# Fitting a minibinder to a loop-rich face of an NRDE family protein

A surface made largely of loops, with charged side chains scattered among exposed hydrophobic ones, is awkward to bind. A partner must cover the greasy patches while compensating every polar group it pulls out of water. That was the problem this site on an NRDE family protein posed for a 67-residue helical minibinder.

Target sequence: MCLIVFDWRPDALDGPLFTLTANRDEFFRRTAQPIGWWHDASGVLAGRDLVGGGTWLGMSRDGRFAALTNYRAPHDMRVDAPTRGTLVSDWLTSGHPGVHRAPGRGKTDANHKAPREAPSDAGTGEDNVGAEHECPLAYLHRVARTGEIYNGFNLLVGDWKRRELAWYCNRSNLAPALLAPGTHGISNAILDTPWPKLVRKRSELRELLARDPMPPLERLIDLMRDPRVASDAELPSTGIPLERERALSAAFIETPEYGTRGTTALRVVANGEMVSVAVAERSDDNGSHRIVRPGDFERSFAFNVERQIA

Starting binder: MDKDDEPVDGLDSMMEDAKKVMKEVMKEYPGATAEEILEKVMEKLPQVREYKRLRKMLLEYLRRLLK

Every structure and outcome here reflects a computer model's view of the interface rather than a laboratory measurement. The starting binder had no reliable predicted placement on the target. Each design was made from the best design so far and compared with it, and all substitutions are in the binder.

## The helical body of the binder

Carrying M15->L in helix 1, the binder was predicted to bind about as well as the starting design. Neither version settled into a credible pose, so this exchange of hydrophobic side chains revealed little, and it was not kept.

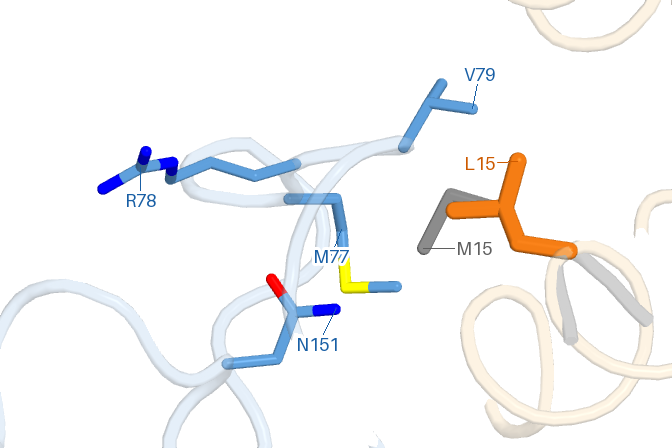
M15->L near target M77, R78, V79 and N151, with the old side chain in gray, the new one in orange and target residues in blue. Only one of the repeated predictions is pictured each time, with dashes for its possible hydrogen bonds; the description keeps to bonds found in a majority of the models.

The next design combined S13->A in helix 1, K44->E in helix 2, and L58->S and Y61->S in helix 4, and predicted binding worsened. Replacing large hydrophobic residues with serine can loosen a helical bundle, but without a dependable pose no contact explained the loss. The set was dropped.

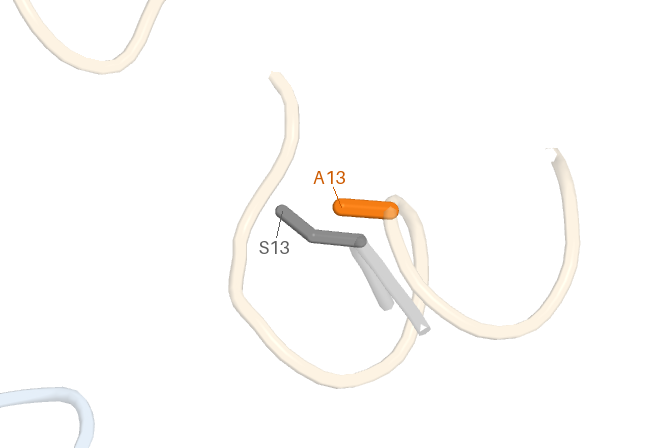
S13->A, with the old binder laid onto the new pose and no target residue close enough to draw.

S13->R, M15->L and D17->M in helix 1, with P46->W in helix 3, yielded a binder expected to grip less firmly than the starting design. Its placement remained uncertain, and the substitutions were discarded together.

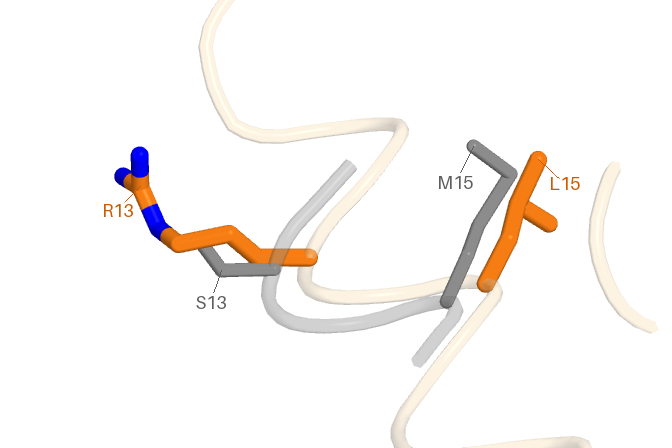
S13->R and M15->L, with the old binder laid onto the new pose and no target residue within drawing range.

In silico, the affinity of the M57->S variant declined relative to the starting design. Helix 4 gave up a flexible hydrophobic side chain for a small polar one, though there were no trustworthy contacts to interpret. Methionine stayed.

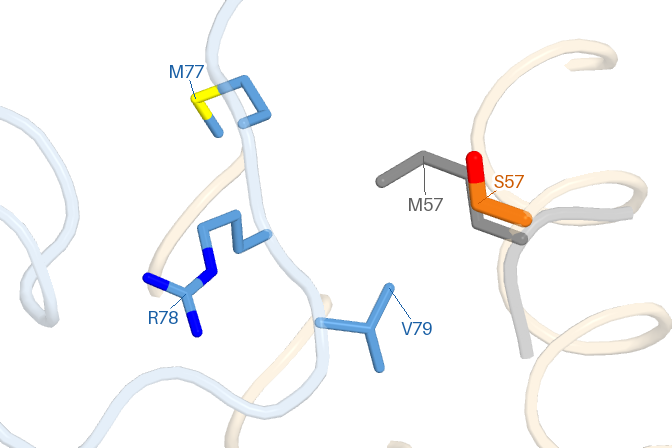
M57->S beside target M77, R78 and V79.

With E16->H, the binder was again predicted to bind worse. The substitution removed a negative charge from helix 1, but the complex was too ill-defined to show whether that was the cause, and glutamate was retained.

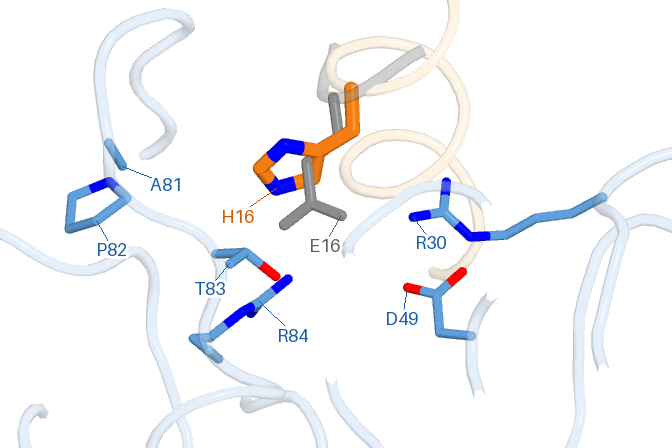
E16->H among target R30, A81, P82, T83 and R84.

## The target-facing side of helix 1

For D12->P, near the beginning of helix 1, predicted binding improved. Where the aspartate version had no clear placement, P12 now rested against target M77 and N151. Proline is well tolerated in a helix's first turn, and it may have stiffened the backbone while offering the methionine a nonpolar surface. This became the best design so far.

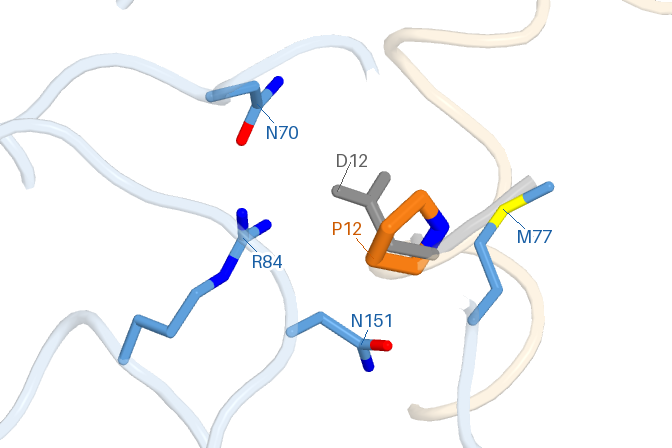
D12->P with target N70, M77, R84 and N151.

S13->D and K19->N, both in helix 1, produced a binder modelled to grip far more firmly than the best design so far. S13 had hydrogen-bonded to target E26 and lain against target R30, bonding to it through the backbone. D13 instead formed a salt bridge with target R84 and a hydrogen bond with target N70, at the price of sitting near the like charge of E26. K19 had hydrogen-bonded to the backbone of target V79 and A81; N19 kept the A81 bond and packed against V79 and D80.

The neighbors shifted too. Binder E16 switched its salt bridge from target R30 to R84 and settled against target A81 and P82, while binder L11 and M15 lost touch with target M77 and R78, respectively. Acids converging on R84 offer a plausible explanation, but neither substitution was tested alone. Both were carried forward.

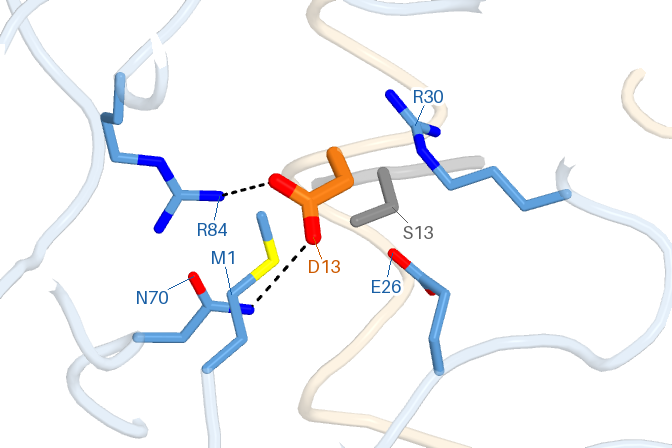
S13->D among target E26, R30, N70 and R84.

## The N-terminal loop and the flanking helices

The computed affinity of the P7->N variant was on par with the best design so far. In the binder's N-terminal loop, asparagine lay against target F27 and Y258 just as proline had, suggesting that this aromatic patch did not need the proline ring. The substitution was not adopted at this point.

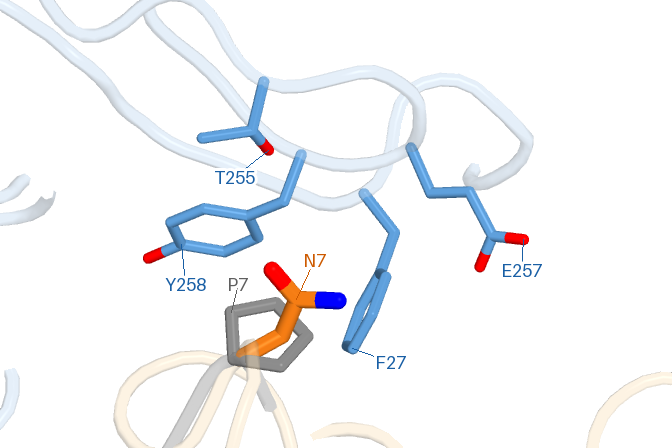
P7->N beside target F27 and Y258.

Carrying D13->T and D17->W in helix 1, Q47->D in helix 3 and R53->W in helix 4, the binder was predicted to bind far worse. T13 returned to serine-like contacts with target E26 and R30, giving up N70 and R84. W17 covered target R29, R30 and V51 but could not replace the aspartate's salt bridge to R30. D47 traded packing on target F27 and R29 for a salt bridge to R29, and W53 lost the arginine's hydrogen bond to the backbone of target P74. Binder E6 also let go of target R244.

Stripping acids from helix 1 probably cost more than the new contacts repaid, although the blame cannot be apportioned. None of these substitutions was kept.

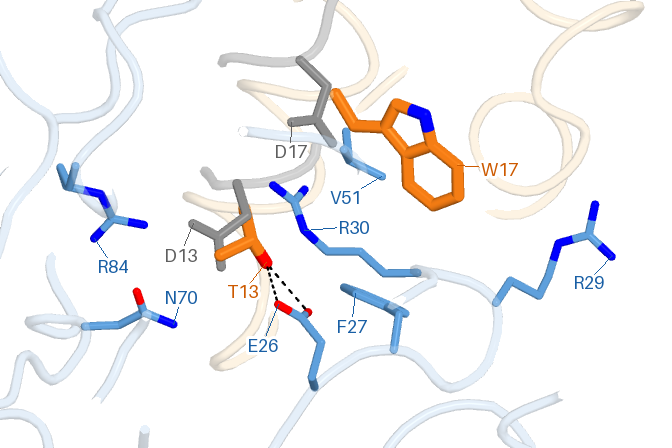
D13->T and D17->W with target E26, R29, R30, V51, N70 and R84.

When D5->E in the loop was paired with L54->F in helix 4, predicted binding weakened. The longer E5 added a salt bridge to target R244, which D5 had only leaned on, but binder E6 lost its own, so the pairing merely changed hands. F54 failed to keep the leucine's contact with target M77, which binder L11 picked up, and binder R53 released target P74. Either substitution could have been responsible, and both were dropped.

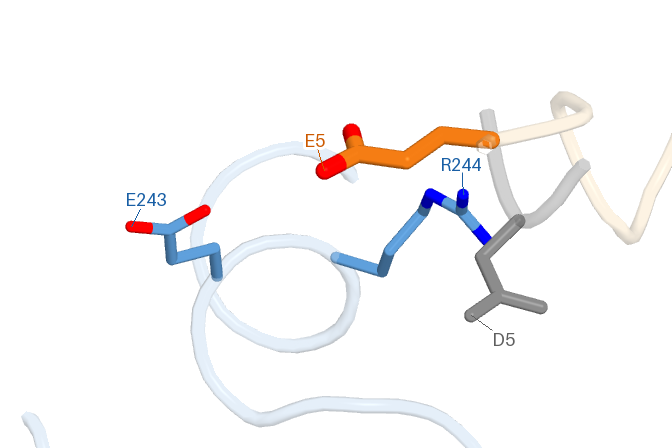
D5->E near target E243 and R244, with the old binder laid onto the new pose.

V8->S in the loop, Q47->R and E50->L in helix 3, and R53->L in helix 4 gave a binder with a far weaker predicted grip. It no longer had a convincing pose at all. Previously, V8 had nestled among target R72, P74 and I240, Q47 had packed on target F27 and R29, E50 had paired with R29, and R53 had bonded to the P74 backbone. Losing a hydrophobic anchor while replacing the acid near R29 and adding a positive charge there could well explain the collapse. The set was rejected.

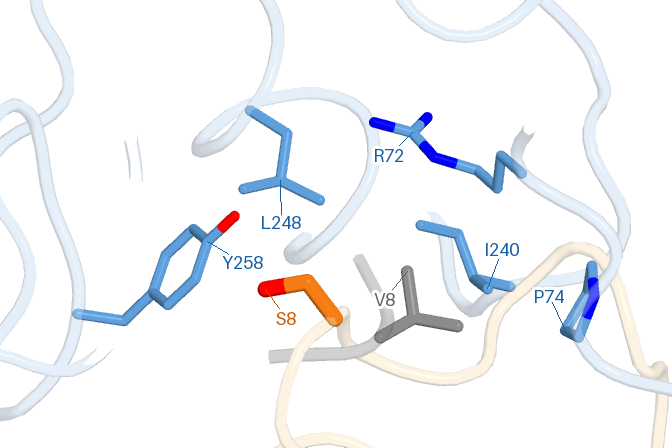
V8->S near target R72, P74 and I240, with the variant laid onto the earlier design's pose.

In silico, the R64->K variant matched the affinity of the best design so far. Neither side chain at this helix 4 position made lasting contact with the target, and the charge was preserved. Arginine remained.

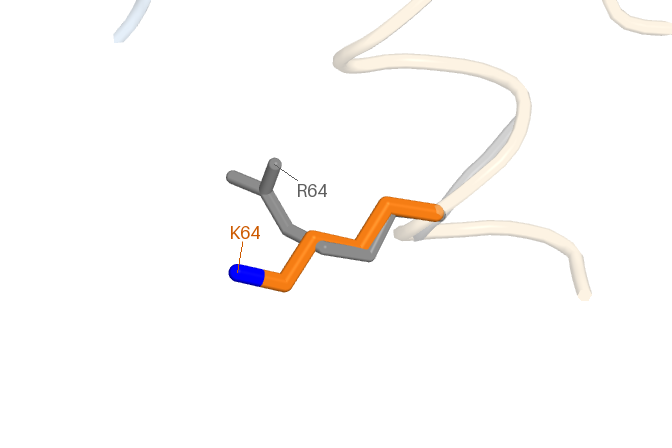
R64->K, with no target residue near enough to be drawn.

## Polar and hydrophobic contacts along the loop and helix 1

With E16->R in helix 1, the binder was expected to bind worse than the best design so far. Glutamate had lain along target A81, P82 and T83, forming a salt bridge to R84 and a hydrogen bond to N151. Arginine kept only the T83 contact, and the salt bridge between binder E6 and target R244 also disappeared. A positive charge seemed poorly suited to a spot beside R84, and E16 stayed.

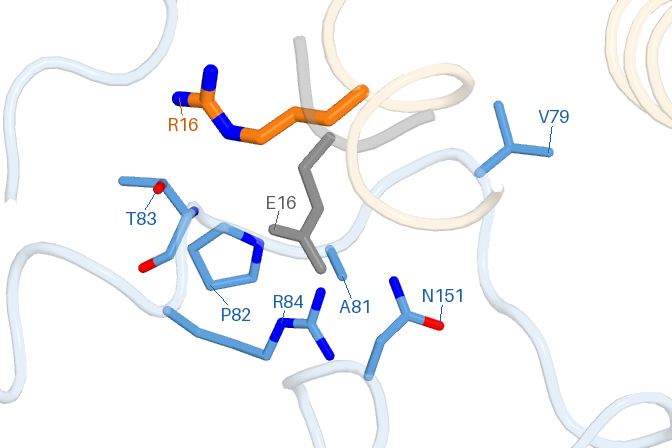
E16->R beside target A81, P82, T83, R84 and N151.

The following design brought together E6->D and P7->N in the loop, M15->L in helix 1 and K44->R in helix 2, and predicted binding improved. D6 replaced the glutamate's packing and salt bridge on target R244 with a backbone hydrogen bond. N7 stayed on target F27 and Y258. L15 kept target V79 but left M77, and position 44 made no steady contact as either residue.

Elsewhere, binder D13 gained a salt bridge to target R30, binder L11 took up target M77 as binder M57 left it, and binder E50 escaped the like charge of target E257. The bond from binder R53 to target P74 was lost. Helix 1 may have seated better, though this comparison alone could not single out a cause. All four substitutions were carried forward.

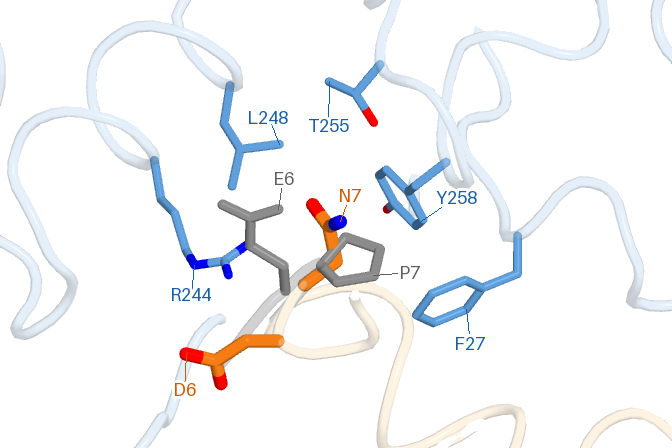
P7->N and E6->D with target F27, R244 and Y258.

The reversion L15->M yielded a binder predicted to hold less firmly than the best design so far. Methionine reached target M77 as well as V79, and binder R53 regained target P74. However, binder D13 lost its salt bridge to target R30, binder M14 came off R30, and binder E16 lost a hydrogen bond to the backbone of target R84.

This isolated a benefit of leucine, which was retained. Its shorter side chain perhaps let the neighbors seat properly, an advantage that would not have shown in the starting binder, which lacked a defined pose.

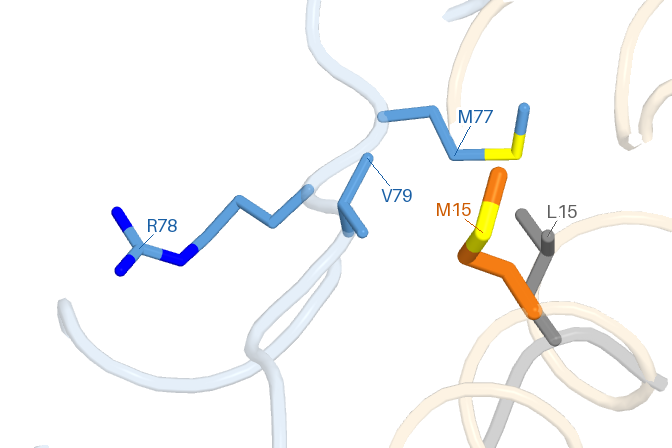
L15->M against target M77, R78 and V79.

The computed affinity of the E16->S variant fell below that of the best design so far. Serine hydrogen-bonded to the backbone of target A81 and P82 and still touched T83, but it lost the links to R84 and N151. Binder D9 also stopped packing on target R72 and N188. Histidine, arginine and serine had now all fared worse than glutamate, suggesting that the position needed negative charge with enough reach. E16 was kept.

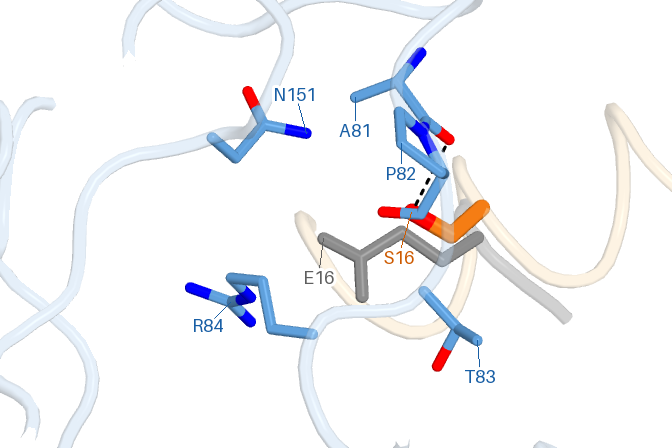
E16->S with target A81, P82, T83, R84 and N151.

Carrying D9->N in the loop and Y61->N in helix 4, the binder was predicted to bind far worse. N9 preserved the backbone hydrogen bond to target N70, but hydrogen bonds replaced the aspartate's packing on target R72 and N188 and its salt bridge to R72. N61 still touched target V79 but lost the tyrosine's contact with D80. Binder D13 also came away from target E26 and R30. The missing charge, the missing aromatic ring or both may have been responsible, and neither substitution was kept.

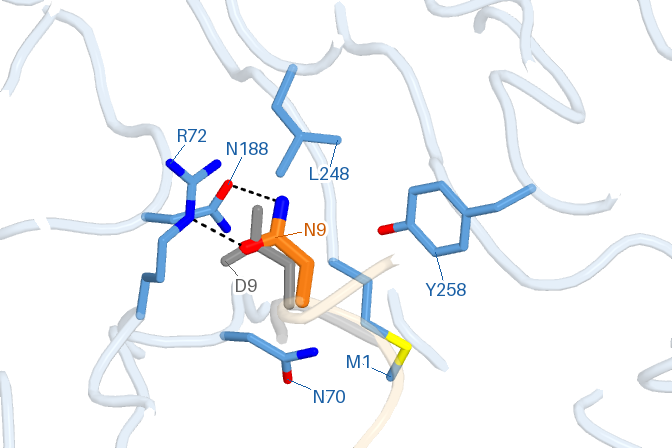
D9->N among target N70, R72 and N188.

## The assembled interface

The best design overall carried E6->D, P7->N, D12->P, S13->D, M15->L, K19->N and K44->R. It had a confidently modelled interface and was predicted to bind far better than the starting binder.

Final binder: MDKDDDNVDGLPDMLEDANKVMKEVMKEYPGATAEEILEKVMERLPQVREYKRLRKMLLEYLRRLLK

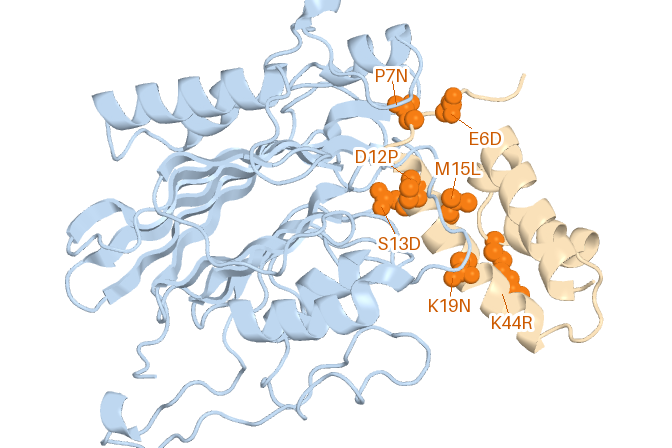
The whole final complex, with the target in pale blue, the binder in pale orange and side chains that differ from the start as orange spheres.

## What this target wants from a binder

The predictions favor an acidic N-terminal loop and first helix laid across the target's arginines. Binder E16, paired with target R84 and bonded to N151, has the clearest support. Binder D13 bridges target R30 and R84, D9 meets target R72, and D17 meets target R30, although these positions were only changed alongside others. At the edges, binder D4 pairs with target R244 and binder E50 with target R29.

Between the charges, the models favor compact nonpolar side chains: proline at binder position 12 against target M77, leucine at 15 against target V79 and, less certainly, valine at 8 against target P74 and I240. Binder N19, M57 and Y61 cover the target loop around V79. Position 7 accepts proline or asparagine, and position 64 either arginine or lysine.

The predictions argue against neutralizing or reversing the interface acids, restoring methionine at 15, or shrinking the hydrophobic residues of helix 4. Designs that introduced bulky aromatics also fared worse, though always in combination with other substitutions. An added contact is worth judging by what its neighbors lose, since several designs gained one and were still predicted to bind less well.